# Nanobody variants against a bacterial response regulatory domain

The target was a bacterial response regulatory domain-containing protein. Its modelled binding site lay across helices and nearby loops, where leucines mixed with small and charged residues.

Target sequence: MLAAHDNARGKIGMGRKRILCVEDNDSNMRLVSRIVEGEKHEFLGATDGLTALALVRREQPDLILLDINIPGLNGLDLARRLKTDAGLASIPVIATTANVLLGDRERCLEAGCDEYLPKPLDIRELQSILRSYLGHPAKT

Starting nanobody (VHH) sequence: QLQLVESGGGLVQAGGSMRLSCAASRNIEDLVMGWHRQAPGKQRELVAKIYPDLTDYADSVKGRFTISRDNTKNTVYLQMNSLKVEDTAVYYCAALDIKVNPTYWGQGTQVTVSS

Structure prediction before any mutation:
């Protein structure tokens, strides 16, 4: 039996991926949601680190957009936890932050993040990263 | 379907301690469990949440409150120490479905801290 009993295919068929956005700002969350669904992928949202971890374990997303400045659990600590779990470590983690401070990129990479994007998010840059990590969405 | 029943509330003097319990009708091991509170005239706010090996607390209660769980009893606890009058509220147990909606809520238990 293939593991394909899992409904890995999205709403529109093969090639649809699941993207988790961890973000506490409603406007940023909506922006990401529109971009993700415009790329024909499934959007999942979480507003804090504990909810995000629970969602990752249950839904097994194909990519995580992680605001490192979320309330509660530190976003870098969440990234480290994801990357030290063998079942989750292969999921790409794209860090986002409003603070482009010296060393933020290095701290994100040390925590295990695969990419770093400053806020405000550039629509084209986000689309490019999604395509780079997930490929182009399936066409109807 | 999940039912949550809070107990342990009541009247306590400032500086005192109280422990709240939340009994769930089924296994809670894989759920994000938490406590929220609503003071008169205020919006409901998160107090604490727990997911297997992680806890998170509102800044106003850090160091004073401890959330814990006993999976064999399907029960979540909130130990409240060094209580302040500002902690007076109805305390609600919550279980978060991983898709934010629906969240399951208990009926609430009143905690009143008198000076």
């Amino acid at each position: 039996m293939l593991a394909a009993h899992d409904n890995a295919r999205g709403k529109i068929g093969m090639g649809r991926k699941r993207i988790l956005c961890v973000e506490d700002n409603d406007s940023n969350m909506r922006l990401v949601s529109r971009i993700v669904e415009g790329e024909k992928h499934e959007f999942l949202g979480a507003t804090d680190g504990l909810t995000a971890l629970a969602l990752v374990r249950r839904e097994q997303p194909d990519l995580i957009l992680l605001d490192i400045n979320i309330p509660g659990l530190n976003g870098l600590d969440l990234a480290r936890r994801l990357k030290t779990d063998a079942g989750l470590a292969s999921i790409p983690v794209i860090a986002t932050t409003a603070n482009v401070l010296l060393g933020d990129r290095e701290r994100c990479l040390e925590a295990g993040c695969d990419e770093y994007l400053p806020k405000p998010l550039d629509i084209r840059e986000l689309q490019s990263i999604l395509r780079s990590y997930l490929g182009h969405p399936a066409k109807t | 379907q999940l039912q949550l029943v809070e107990s342990g509330g009541g009247l306590v003097q400032a500086g005192g301690s109280m422990r709240l319990s939340c009994a769930a009708s089924r296994n809670i091991e894989d759920l994000v469990m938490g406590w929220h509170r609503q003071a008169p005239g205020k919006q409901r706010e998160l107090v604490a949440k727990i997911y297997p090996d992680l806890t998170d607390y509102a800044d106003s209660v850090k160091g004073r409150f401890t959330i814990s769980r006993d999976n064999t009893k399907n029960t979540v606890y909130l130990q409240m120490n060094s209580l302040k009058v500002e902690d007076t509220a109805v305390y609600y147990c919550a279980a978060l479905d991983i898709k934010v909606n629906p969240t399951y809520w208990g009926q609430g238990t009143q905690v009143t801290v008198s000076s």

Every structure and outcome described here was computed, and none was measured. Residues are numbered sequentially along each chain, without an antibody numbering scheme. Each mutant was made from the best design so far and compared with it.

## CDR2 against the helix face

Replacing Y with V at position 51, in the binder's CDR2, decreased predicted affinity. The tyrosine had rested against target L50, L53, A54 and R57, along one helix. The valine mutant could not be placed reliably, but its short, branched side chain was probably too small to cover that surface.

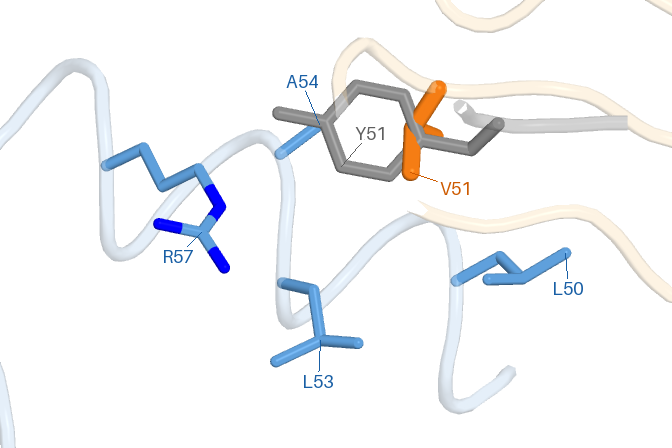
Y to V at binder position 51 beside target L50, L53, A54 and R57, with the old side chain gray, the new one orange and target residues blue. Each close-up shows one of several predicted models, with close polar atoms joined by dashes; only those that persist from model to model count as bonds in the text.

A mutant combining Y to F at position 51 with K to G at position 99, in CDR3, ranked higher, and both replacements were carried forward. Phenylalanine covered the same target residues as tyrosine, suggesting that this largely nonpolar patch had no need of the hydroxyl. Binder K99 had only grazed target E59, and glycine made no lasting contact. Neither replacement was tested alone, so the gain could not be assigned to either.

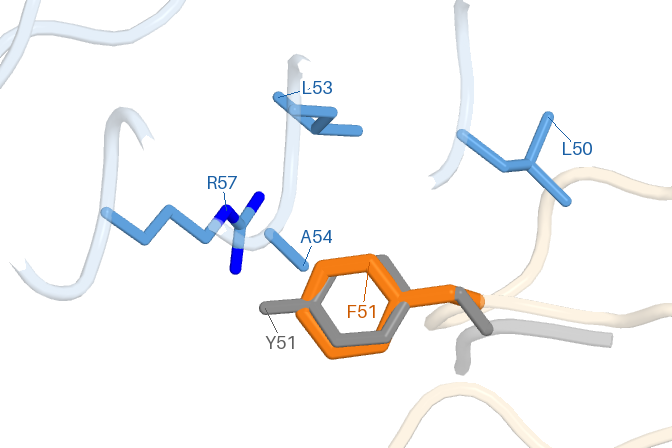
Y to F at binder position 51, with target L50, L53, A54 and R57.

## CDR2 near target R81 and L50

Predicted affinity decreased sharply with D to W at position 53. The binder's aspartate had formed a salt bridge with target R81. Tryptophan removed the negative charge and added a bulky ring, either of which might explain why no dependable binding pose emerged.

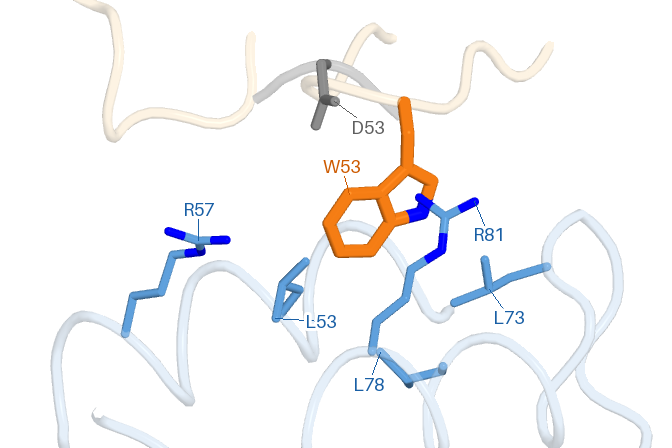
D to W at binder position 53, with target L53, R57, L73, L78 and R81.

Pairing D to Q at position 53 with D to E at position 97 also gave a mutant that ranked far lower. Binder D53 had been paired with target R81, and D97, in CDR3, with target R58. Glutamine is polar but cannot form a salt bridge, while glutamate keeps the charge on a longer arm. The modelled complex was too uncertain to show which change mattered more.

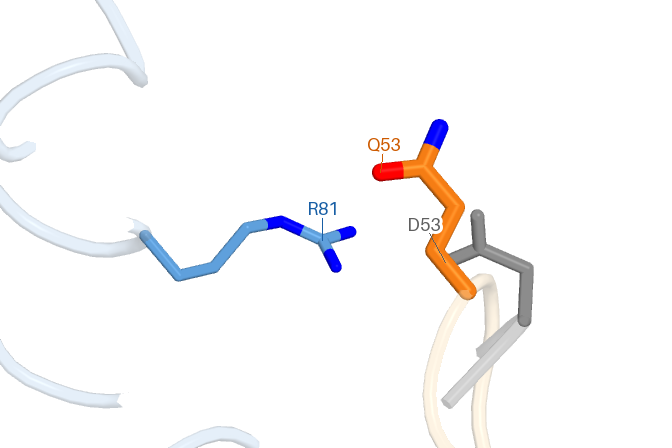
D to Q at binder position 53, overlaid on the earlier design's pose beside target R81.

With T to M at position 55, the ranking was essentially unchanged, and threonine was retained. Both side chains merely brushed target L50. That leucine gained a contact with binder K49 and lost one with F51, but the longer, more hydrophobic methionine apparently found little extra surface to cover.

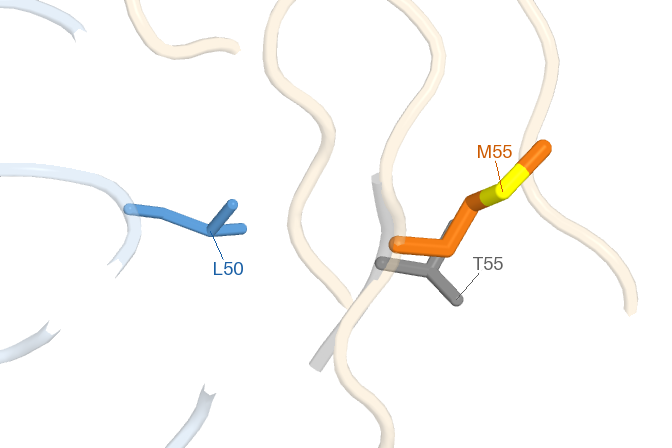
T to M at binder position 55, with target L50.

The replacement of D with Y at position 53 brought a large decrease in predicted affinity. Tyrosine could not reproduce the salt bridge to target R81, and the mutant had no reliable pose. Since every neutral side chain tried here appeared in a much poorer mutant, loss of the charge was the simplest shared explanation.

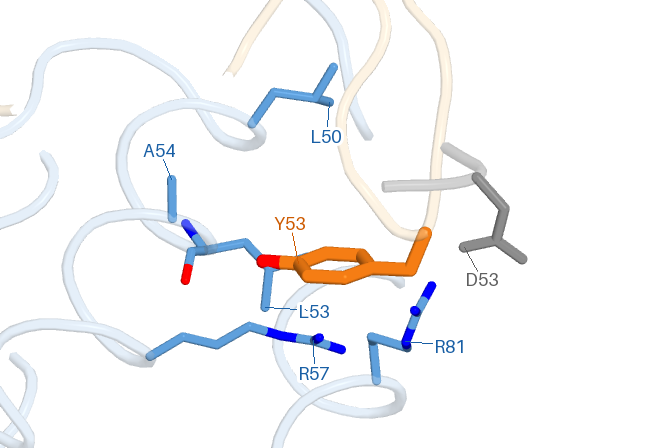
D to Y at binder position 53, overlaid on the earlier design's pose with target L50, L53, A54, R57 and R81.

A mutant carrying I to N at position 50 and T to R at position 55 ranked far below the best design so far. Both original residues had made only glancing contact with target L50, and the new complex was uncertain, so the contacts did not explain the drop. One possibility was that the binder's hydrophobic I50 supported the shape of CDR2 in a way that polar asparagine could not.

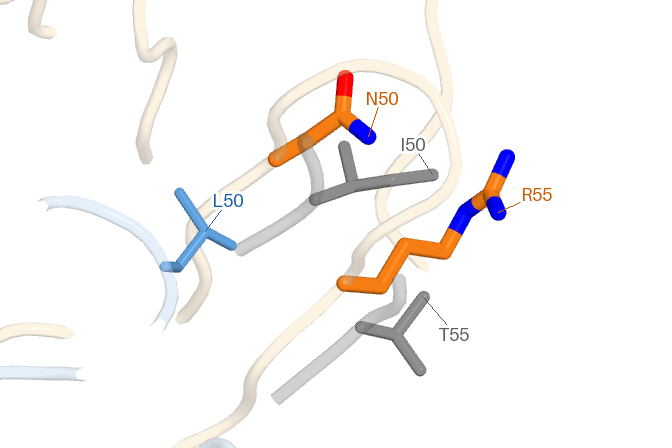
I to N at binder position 50 and T to R at position 55, with target L50.

Together, L to V at position 54 and G to N at position 99 decreased predicted affinity. Binder L54 had lain against target L73 and R81. Valine kept those neighbours and added target L50, while asparagine reached target R58 from a position that had been out of steady contact. These added contacts did not account for the decrease. A poorer fit of valine or the loss of glycine's flexibility may have contributed.

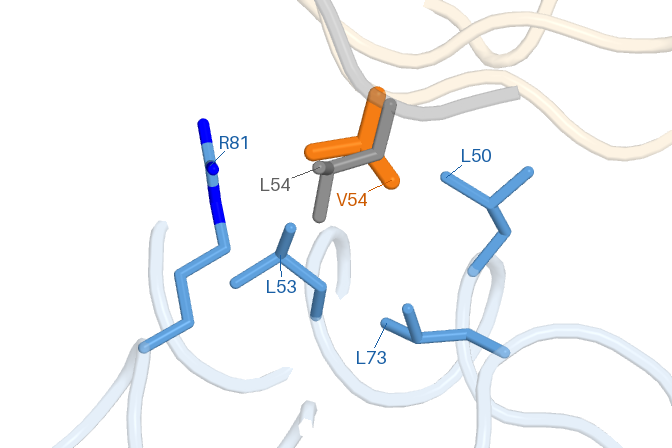
L to V at binder position 54, with target L50, L53, L73 and R81.

## Around target R57 and R58

Changing P to E at position 52, in CDR2, increased predicted affinity, and this mutant became the best design so far. Proline had only skimmed target L53, R57 and R81. Glutamate lay against R57 and formed salt bridges with both R57 and R81, a charge match that plausibly drove the gain. Elsewhere, binder V32 and K49 settled against target L50, and K49 gained a hydrogen bond to target T51, while binder D56 lost contact with target G72.

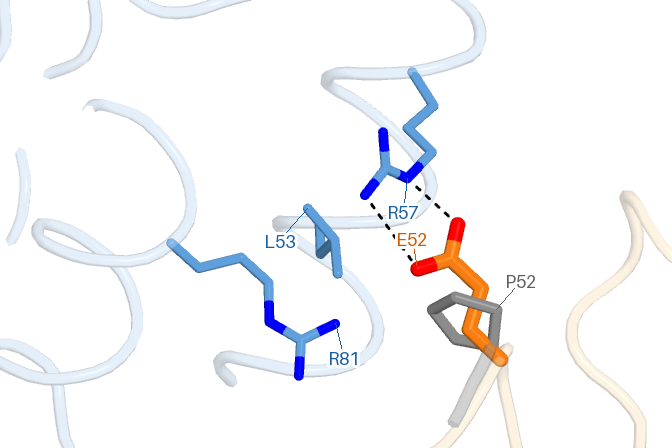
P to E at binder position 52, with target L53, R57 and R81.

The combination of E to D at position 52 and I to V at position 98 ranked lower. Aspartate kept the salt bridge to target R57, but lost the packing against it and the bridge to target R81. Being one methylene shorter, it probably could not reach both arginines. At position 98, in CDR3, either side chain made only marginal contact with target R58.

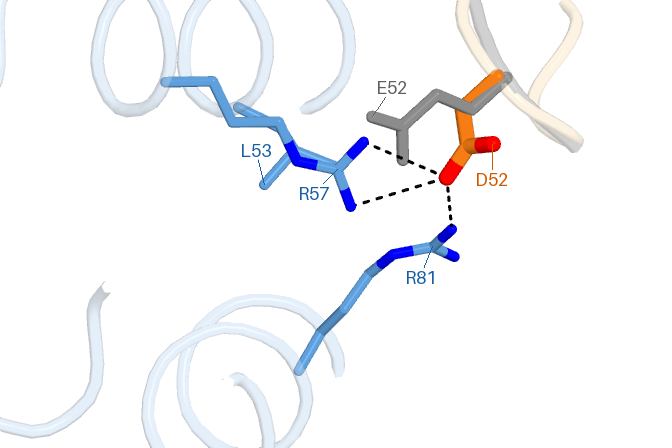
E to D at binder position 52, with target L53, R57 and R81.

On its own, I to V at position 98 left predicted affinity about level, and isoleucine stayed. The light contact with target R58 persisted with the smaller side chain. This pointed to the shortened acid at position 52 as the likely cause of the previous mutant's decrease.

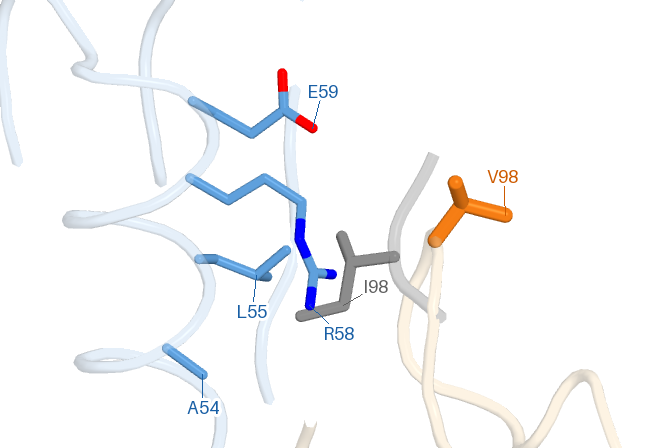
I to V at binder position 98, with target A54, L55, R58 and E59.

## The stretch from target D48 to T51

Predicted affinity decreased after K to N at position 49, in CDR2. The lysine had formed a salt bridge with target D48, leaned on target L50 and donated a hydrogen bond to target T51. Asparagine retained only the L50 contact, presumably because it lacked the charge and reach for the others.

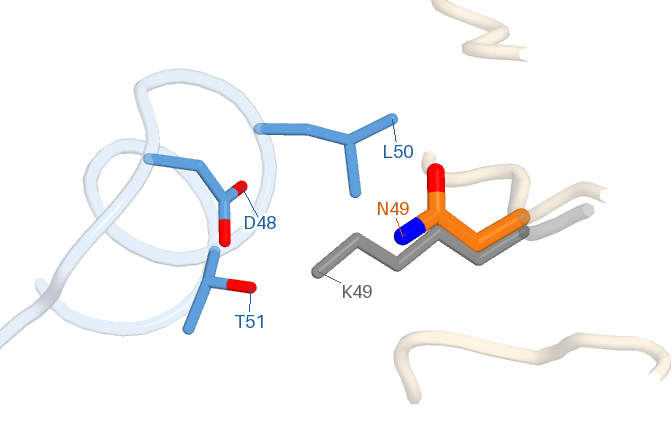
K to N at binder position 49, with target D48, L50 and T51.

A mutant with only T to R at position 55 ranked about the same as the best design so far and was not kept. Arginine, like threonine, scarcely met target L50. This tolerance suggested that I to N at position 50 had been the damaging half of the earlier pair, although position 52 had changed in between.

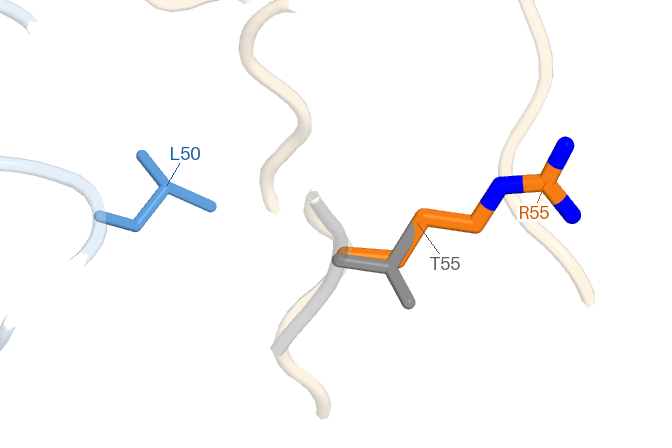
T to R at binder position 55, with target L50.

## The CDR3 periphery and the helix face

Replacing P with R at position 102, in CDR3, increased predicted affinity, and the arginine was carried forward. Neither residue held a steady contact with the target, so direct contacts offered no explanation. Elsewhere, binder D56 regained its contact with target G72 and was no longer close to the like-charged target D48. Binder K49 lost its hydrogen bond to target T51, and binder E52 its packing on target R57. The benefit may have been indirect, through a small shift in how the nanobody sat.

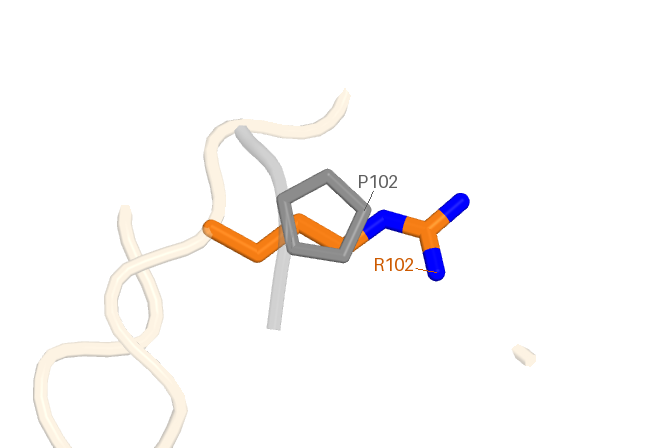
P to R at binder position 102, with the old binder overlaid on the new pose and no target residue near enough to draw.

The mutant with F to P at position 51 ranked far lower. Phenylalanine had spanned target L50, L53, A54 and R57, whereas proline gave no trustworthy pose. Proline removed the aromatic surface and, because it constrains the backbone, may also have distorted CDR2.

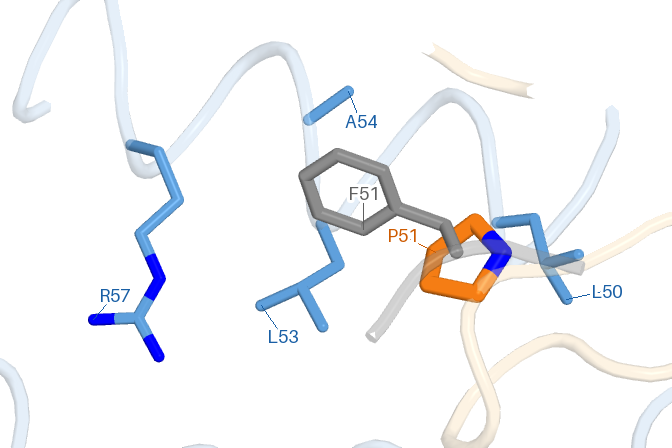
F to P at binder position 51, overlaid on the earlier design's pose with target L50, L53, A54 and R57.

## The whole interface

The best design overall carried Y to F at position 51, P to E at position 52, K to G at position 99 and P to R at position 102. It ranked far higher than the start, and its interface was predicted with moderate confidence.

Final nanobody sequence: QLQLVESGGGLVQAGGSMRLSCAASRNIEDLVMGWHRQAPGKQRELVAKIFEDLTDYADSVKGRFTISRDNTKNTVYLQMNSLKVEDTAVYYCAALDIGVNRTYWGQGTQVTVSS

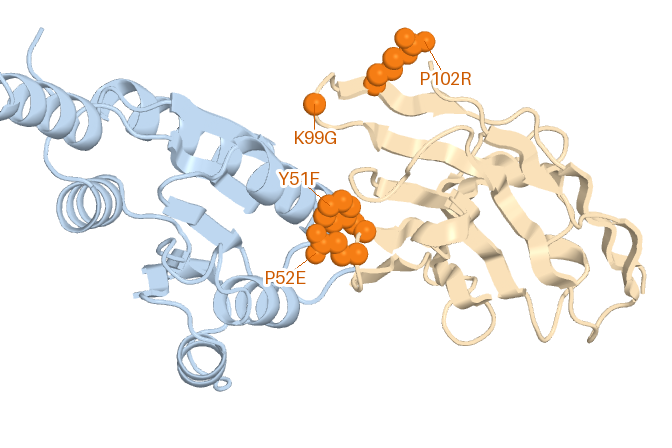
The final complex, with the target pale blue, the binder pale orange and side chains that differ from the start as orange spheres.

The predictions favored an interface carried by CDR2, with a hydrophobic centre bordered by complementary charges. Binder position 51 called for an aromatic ring over target L50, L53, A54 and R57. Around it, the preferred residues were lysine at 49 for target D48, glutamate at 52 to reach target R57 and R81, and aspartate at 53 for R81. In the final model, binder L54 added packing on target L50, L53 and L73, and binder I98 on target A54, L55 and R58.

Position 55 tolerated methionine or arginine, and position 98 tolerated valine. Arginine was favored over proline at 102 despite lying outside the contact surface. The predictions argued against valine or proline at 51, a shorter acid at 52 and neutral residues at 49 or 53. Less certainly, they disfavored a polar residue at 50, and valine at 54 combined with asparagine at 99.